Scientist: The target comes from a Bacillaceae protein annotated as NarL-family sensor histidine kinase NreB/nitrogen regulatory protein A: MGYLKELVLTECDSLKQNVPCDFVGIALQNRNDPDITWPYAMGNRNEKYKYITVRYGKGIAGKVISSARPMEITDFTKNILGKITDYPIMLAEKLVAAYSVPLVWNGLPRGALLIGYRHARQFDEQEKQKLREVARKLESFLPSHFTEE

The starting design is a 79-residue minibinder: MGMFGSSFERNGKAFRRELDKRLKKAKKEGDEEYYNFLLSAWNDPEVKKLSSKERLSEEEAKRLYDVVDGYSLDYFAED

Co-folded model of the target and the binder:
């Protein structure tokens, strides 16, 4: 399992460098309950992301997983849906902009890949395509129902 | 909602046990900032009241999460 973690973090690091972006994170839904945690990150400002647990349908990861659709935030200081406490990854990592896509296994979205910036910005189709390509690779590494401690 | 999710099924005592486990781990690991955050929630009078119950109403569970969210906002927003 340390081998898998190294492969995943290598992909996250590569993504971070090639976009580039300030932050890359992977959220996974738990095997035995609907809650969602963040087992992998690159560019994190501290270790607080490890303590985040959100329920299904909440936060960026919860909304991406529940809808099976990408989610985009161009300016977290403006125009957010709900309370800022609904988005703990944005708070913990001081993110202002983020784009996230679902990770899907057997037709079921059970994870989310996120890139983030500590300033407001728009996301273009090239960045979105890069993120989708990495998502497909991660889906081959992280089978459904598999979570990292 | 940022720290604990919904896995406790409206059981306040189960929430209290998880908080206790995290406090003990944070103390053992020397993570003072995380420990102090958890301790603030642990000592909150309304969290104490609600986490003493084995079964919470929907409204009580929402209230428990709202109070804890207030502490988690401070924790995550700190530099």
């Amino acid at each position: 399992m340390g081998y898998l973690k190294e492969l995943v973090l290598t992909e996250c690091d590569s993504l971070k460098q090639n976009v580039p972006c300030d932050f890359v994170g992977i959220a996974l839904q738990n095997r035995n309950d609907p809650d969602i945690t963040w087992p992998y990150a690159m560019g994190n400002r501290n270790e607080k992301y490890k303590y985040i647990t959100v329920r299904y349908g909440k936060g960026i990861a919860g909304k991406v997983i529940s809808s099976a659709r990408p989610m985009e935030i161009t300016d977290f200081t403006k125009n957010i849906l709900g309370k800022i406490t609904d988005y703990p990854i944005m708070l913990a990592e001081k993110l202002v902009a983020a784009y996230s896509v679902p990770l899907v296994w057997n037709g079921l979205p059970r994870g989310a890949l996120l890139i983030g910036y500590r300033h407001a910005r728009q996301f273009d189709e090239q960045e979105k395509q890069k993120l989708r390509e990495v998502a497909r690779k991660l889906e081959s590494f992280l089978p459904s129902h598999f979570t990292e401690e | 909602m940022g720290m604990f999710g919904s896995s406790f099924e409206r059981n306040g005592k189960a929430f209290r046990r998880e908080l206790d486990k995290r406090l003990k781990k944070a103390k053992k690991e020397g993570d003072e900032e995380y420990y102090n955050f958890l301790l603030s929630a642990w000592n909150d009078p309304e969290v104490k009241k609600l986490s003493s119950k084995e079964r919470l109403s929907e409204e009580e569970a929402k209230r428990l999460y709202d109070v804890v969210d207030g502490y988690s906002l401070d924790y995550f927003a700190e530099d």

What does the site look like?

Colleague: Every structure here is predicted, and every outcome comes from comparing computed interfaces, with nothing measured. The target offers a largely nonpolar patch around I52, I84, P88, L91 and A92, along with Y51 and the lysines K48, K83 and K94. The binder's fourth helix lays L73 and F76 on the patch, while its second helix reaches target K48 and Y51.

Scientist: Would the binder mutant R22→K bind better or worse than the start?

Colleague: Neither; it is predicted to bind about the same. R22, in the first helix, only grazes target Y51 and T53, and lysine keeps the charge without making a lasting contact. The start remains the running best.

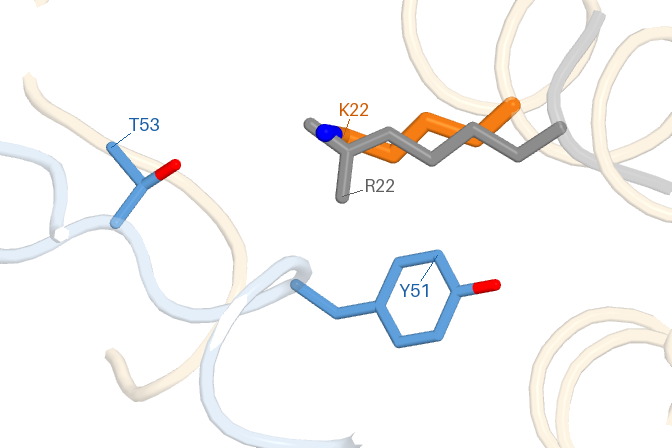
R22→K near target Y51 and T53, with the old side chain gray, the new one orange and target residues blue. In every panel, a dashed line is a polar contact in that particular model; the text follows the consensus of the predictions, so the two can differ.

Scientist: What happens to binding with F76→R?

Colleague: Predicted binding decreases. F76 rests against target K48, I52, P88, L91 and A92, whereas the mutant cannot be placed reliably. A charged side chain is probably costly to bury in such nonpolar surroundings, so the swap is dropped.

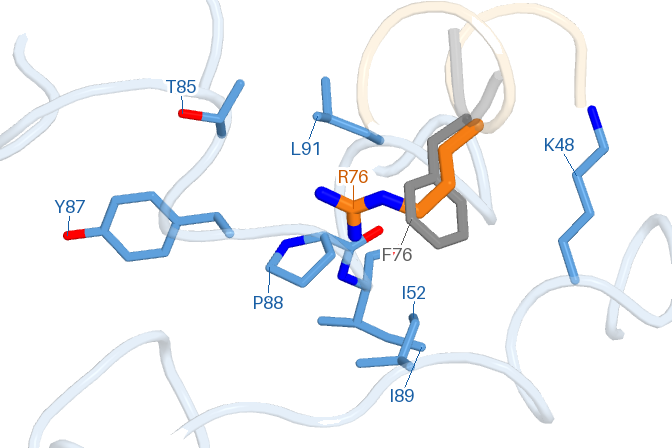
F76→R laid onto the earlier pose, among target residues including K48, I52, P88 and L91.

Scientist: Does E29→Q strengthen, weaken or preserve binding?

Colleague: Preserves it, by this estimate. Either side chain in this first-helix position just brushes target Y51, so the charge seems to matter little. The swap isn't kept.

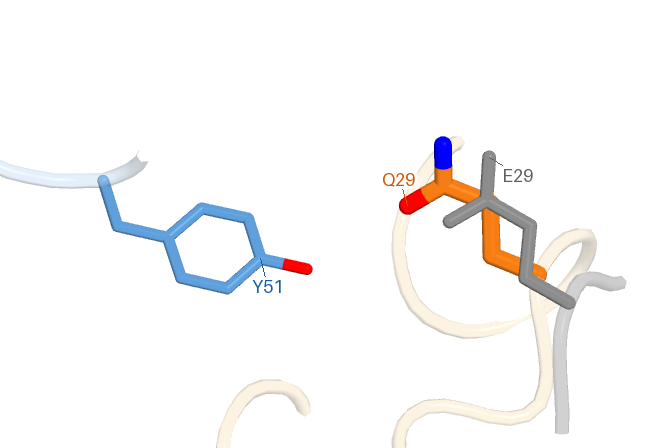
E29→Q beside target Y51.

Scientist: Would Y65→E bind better or worse than the running best?

Colleague: Better, by prediction, and it carries forward. Y65, in the fourth helix, has no stable partner, and the glutamate sits near target D86, a like charge, so its own contacts don't explain the gain. The benefit may be indirect: binder D69 gains a salt bridge to target K83 and a hydrogen bond to T85, while binder G5 bonds backbone to backbone with target T53.

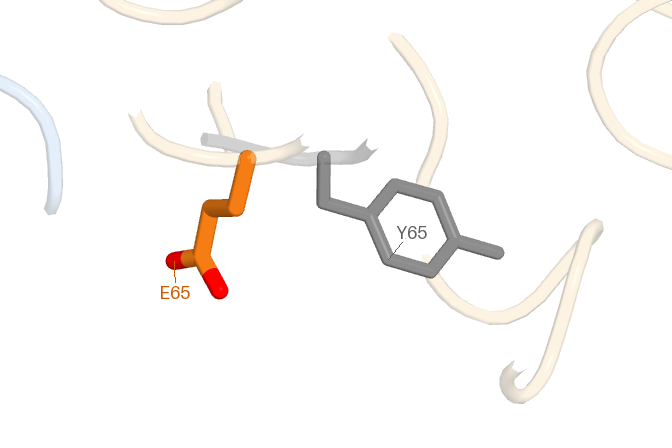
Y65→E, with no target residue close enough to be drawn.

Scientist: Suppose I introduce E33→Y + Y75→E. What happens?

Colleague: Predicted binding falls sharply, and neither swap is kept. Beforehand, E33 in the second helix forms a salt bridge with target K48, while Y75 in the fourth leans on that lysine and makes a backbone hydrogen bond with it. The mutant has no dependable pose. Disturbing two partners of K48 may be the cause, but their effects can't be separated here.

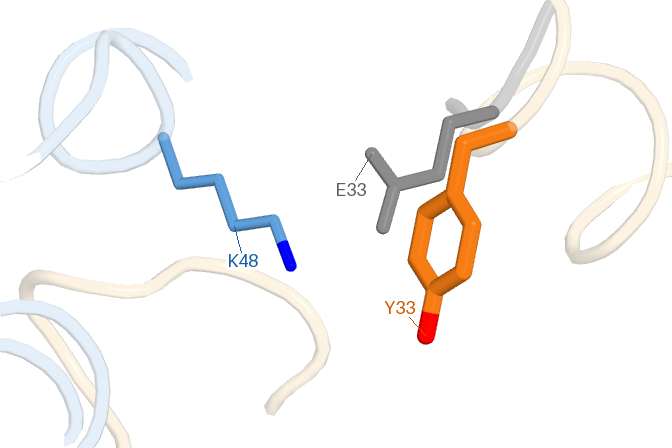
E33→Y laid onto the earlier pose, beside target K48.

Scientist: Is Y34→R + D69→G better or worse than the running best?

Colleague: Far worse in the prediction, so both are dropped. The pair removes a second-helix ring that lies against target Y51 and a fourth-helix carboxylate that links to target K83 and T85. Where the mutant sits is uncertain. Either loss could matter, and glycine may also loosen the helix.

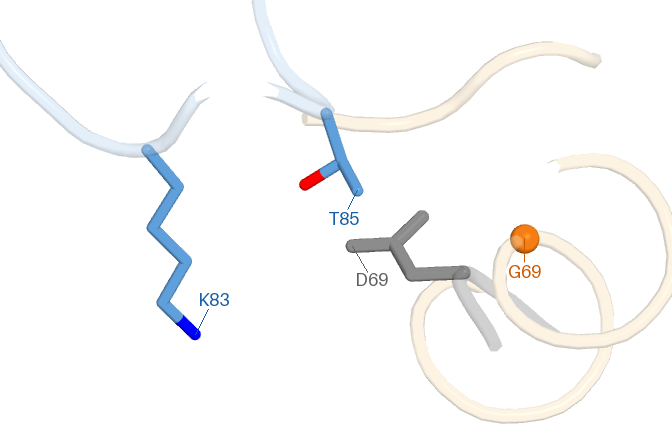
D69→G with target K83 and T85.

Scientist: What's your best estimate for A77→T + E78→S?

Colleague: It strengthens binding, by this estimate, and becomes the running best. At the end of the fourth helix, T77 keeps alanine's backbone hydrogen bond with target K94 and adds contact with L91. In the following loop, E78 hardly reaches target R45 and K48, whereas S78 makes backbone hydrogen bonds with both and a further hydrogen bond to K48. Both small hydroxyl-bearing residues seem to fit, though neither can be credited alone.

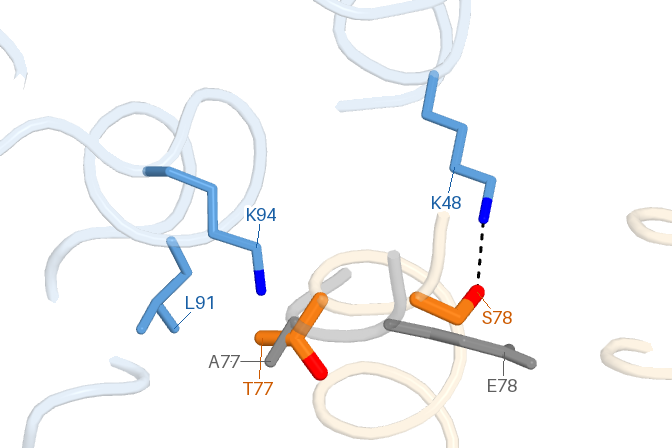
A77→T + E78→S with target K48, L91 and K94.

Scientist: What does G5→S + Y34→E do to binding?

Colleague: It decreases greatly, as modelled, so the pair is set aside. G5, in the binder's opening loop, skims target D35, T53, V54 and R55, and Y34 sits against target Y51. No trustworthy arrangement emerges for the mutant. Serine might restrict the loop, or losing the ring might be enough.

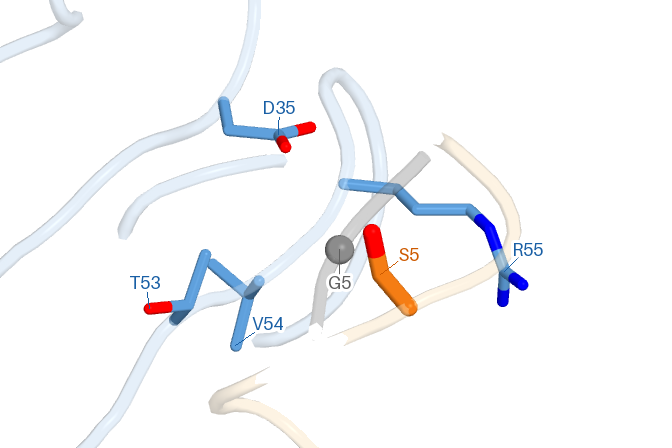
G5→S laid onto the earlier pose, near target D35, T53, V54 and R55.

Scientist: Would S78→W bind better or worse?

Colleague: Much worse, by prediction. Tryptophan retains the backbone hydrogen bond with target K48 but loses serine's other bond to K48 and the one to R45. Binder L73 also loses contact with target L91. The bulky ring probably unsettles a spot that suits a small hydroxyl, so S78 stays.

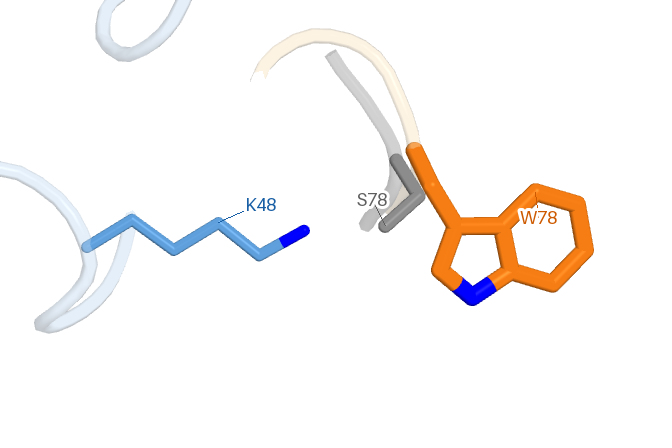
S78→W beside target K48.

Scientist: Does G2→N + T77→D strengthen, weaken or preserve binding?

Colleague: Weakens it, by this estimate, and isn't kept. In the opening loop, G2 has only glancing contact with target T53 and P88, while N2 hydrogen-bonds to target D86. D77 keeps the backbone bond with target K94 and adds a salt bridge to it, but gives up L91. Binder Y75 and F76 also part from target Y51. The new polar links apparently don't repay the losses.

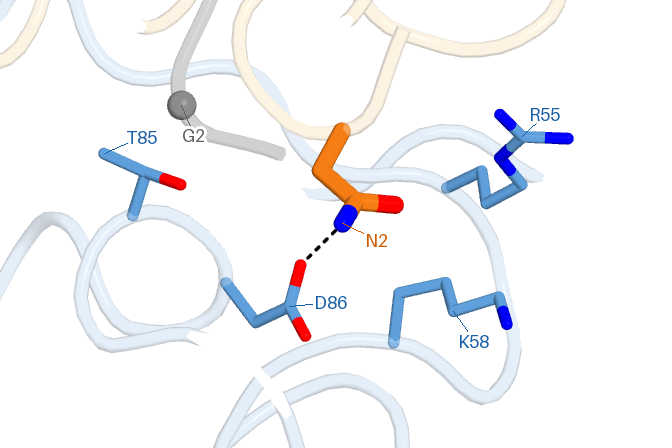
G2→N near target R55, K58, T85 and D86, with the old binder laid onto the new pose.

Scientist: And if I introduce G2→S?

Colleague: Predicted binding stays put, as does the running best. Serine, like asparagine, replaces glycine's faint contacts with a hydrogen bond to target D86, with no net benefit. That points toward T77→D as the trouble in the previous pair, though serine is an imperfect stand-in for asparagine.

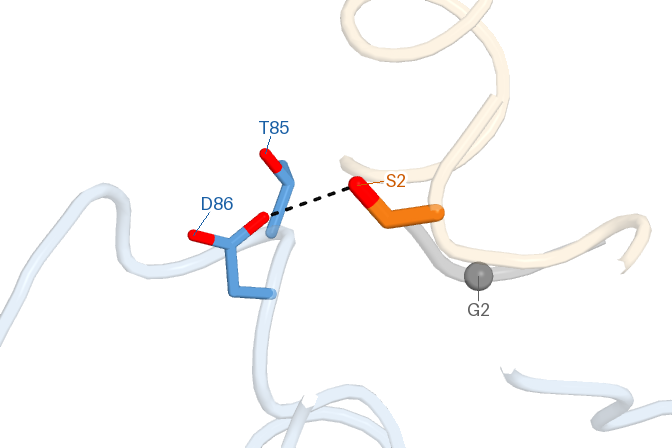
G2→S near target T85 and D86, with the old binder laid onto the new pose.

Scientist: Would E29→Q be better or worse on the present running best?

Colleague: Neither; the prediction is again about the same. Both residues remain at the fringe of target Y51, and E29 is retained.

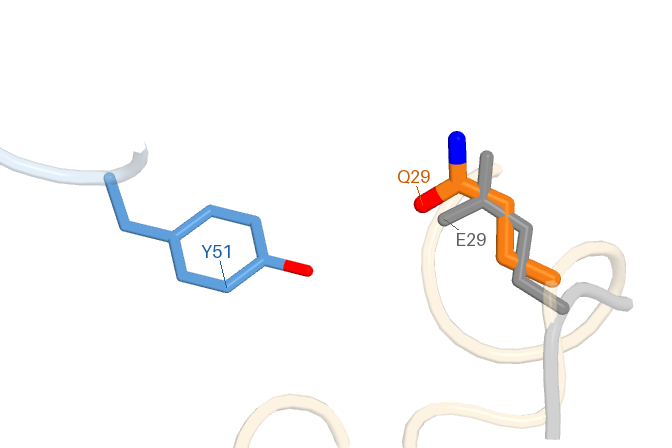
E29→Q with target Y51.

Scientist: What do you estimate for D79→Y?

Colleague: Weaker binding is expected. In the running best, the binder's terminal D79 forms a salt bridge with target R45. Tyrosine lies against that arginine instead, and binder S78 loses its backbone bond to it. Charge pairing seems more useful here than a ring, so D79 stays.

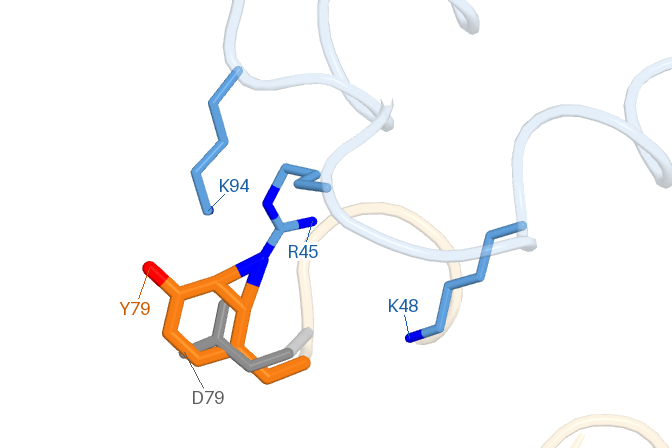
D79→Y with target R45, K48 and K94.

Scientist: What happens with E33→W?

Colleague: Computed binding drops steeply, and the swap is rejected. Tryptophan cannot reproduce the salt bridge to target K48, and the mutant's placement is unreliable. This single swap suggests the acid matters, and that E33→Y may have contributed to the earlier decline, though added bulk could also hurt in both.

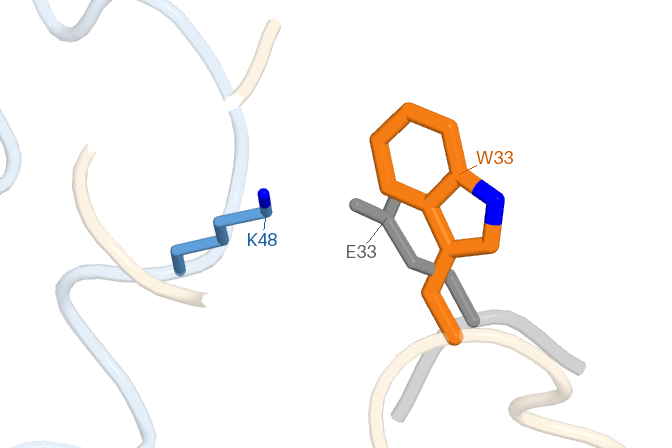
E33→W beside target K48.

Scientist: Would Y34→E alone bind better or worse?

Colleague: Far worse, as predicted, so Y34 stays. Glutamate still touches target Y51, but presumably replaces a broad aromatic surface poorly. Binder F76 also loses target Y51, and binder S78 its bond to target R45. This swap is therefore enough for a large decline without G5→S.

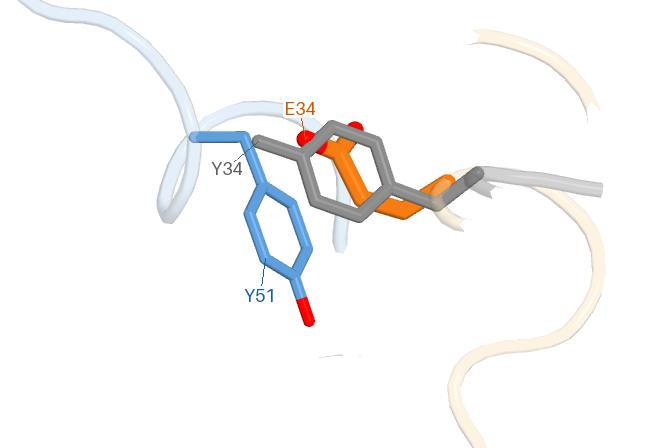
Y34→E beside target Y51.

Scientist: Does F76→L strengthen, weaken or preserve binding?

Colleague: Strengthens it greatly, by this estimate, and it is kept. Just before the swap, F76 contacts target K48, Y51, I52 and A92; leucine settles against P88, L91 and A92. Binder M3 gains contact with target Y51 and a backbone bond with T53, and binder R22 bonds to the backbone of target Y51, although binder Y75 and S78 lose their links to target Y51 and R45, respectively. Taken with F76→R, this suggests the patch prefers a nonpolar residue, with a compact branched one fitting better than a ring.

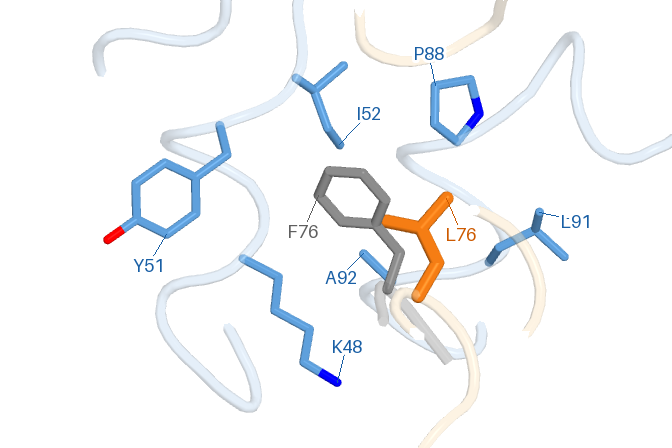
F76→L with target K48, Y51, I52, P88, L91 and A92.

Scientist: Which design is best overall?

Colleague: The one carrying Y65→E + F76→L + A77→T + E78→S, predicted to bind far better than the start: MGMFGSSFERNGKAFRRELDKRLKKAKKEGDEEYYNFLLSAWNDPEVKKLSSKERLSEEEAKRLEDVVDGYSLDYLTSD

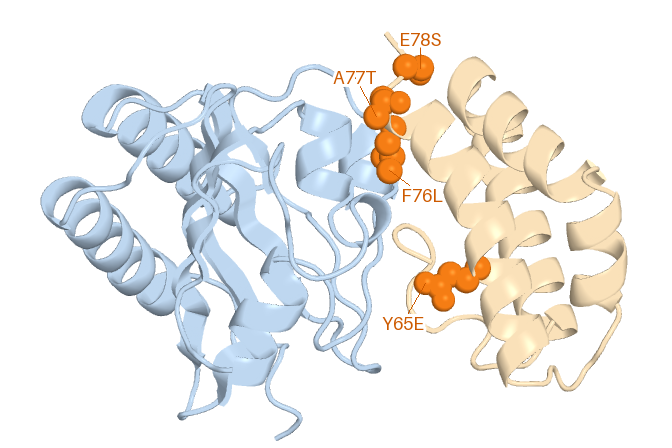
The final complex, with the target pale blue, the binder pale orange and side chains that differ from the start as orange spheres.

Scientist: So what does this target want from a binder?

Colleague: The predictions favor a nonpolar center, with leucine at binder position 76 against target P88, L91 and A92, supported by binder L73 and T77. They favor tyrosine at 34 against target Y51, and acids facing the lysines: binder E33 pairs with target K48, and in the final model binder E65, D66 and D69 all pair with target K83. The tail does best with a small hydrogen-bonding serine at 78 and aspartate at 79, while the opening loop holds target T53 through its backbone.

They disfavor arginine at 76, large aromatics at 33, 78 or 79, and a charged replacement for Y34. Conservative swaps at peripheral positions 2, 22 and 29 change little, and an extra hydrogen bond or salt bridge is no guarantee of better predicted binding.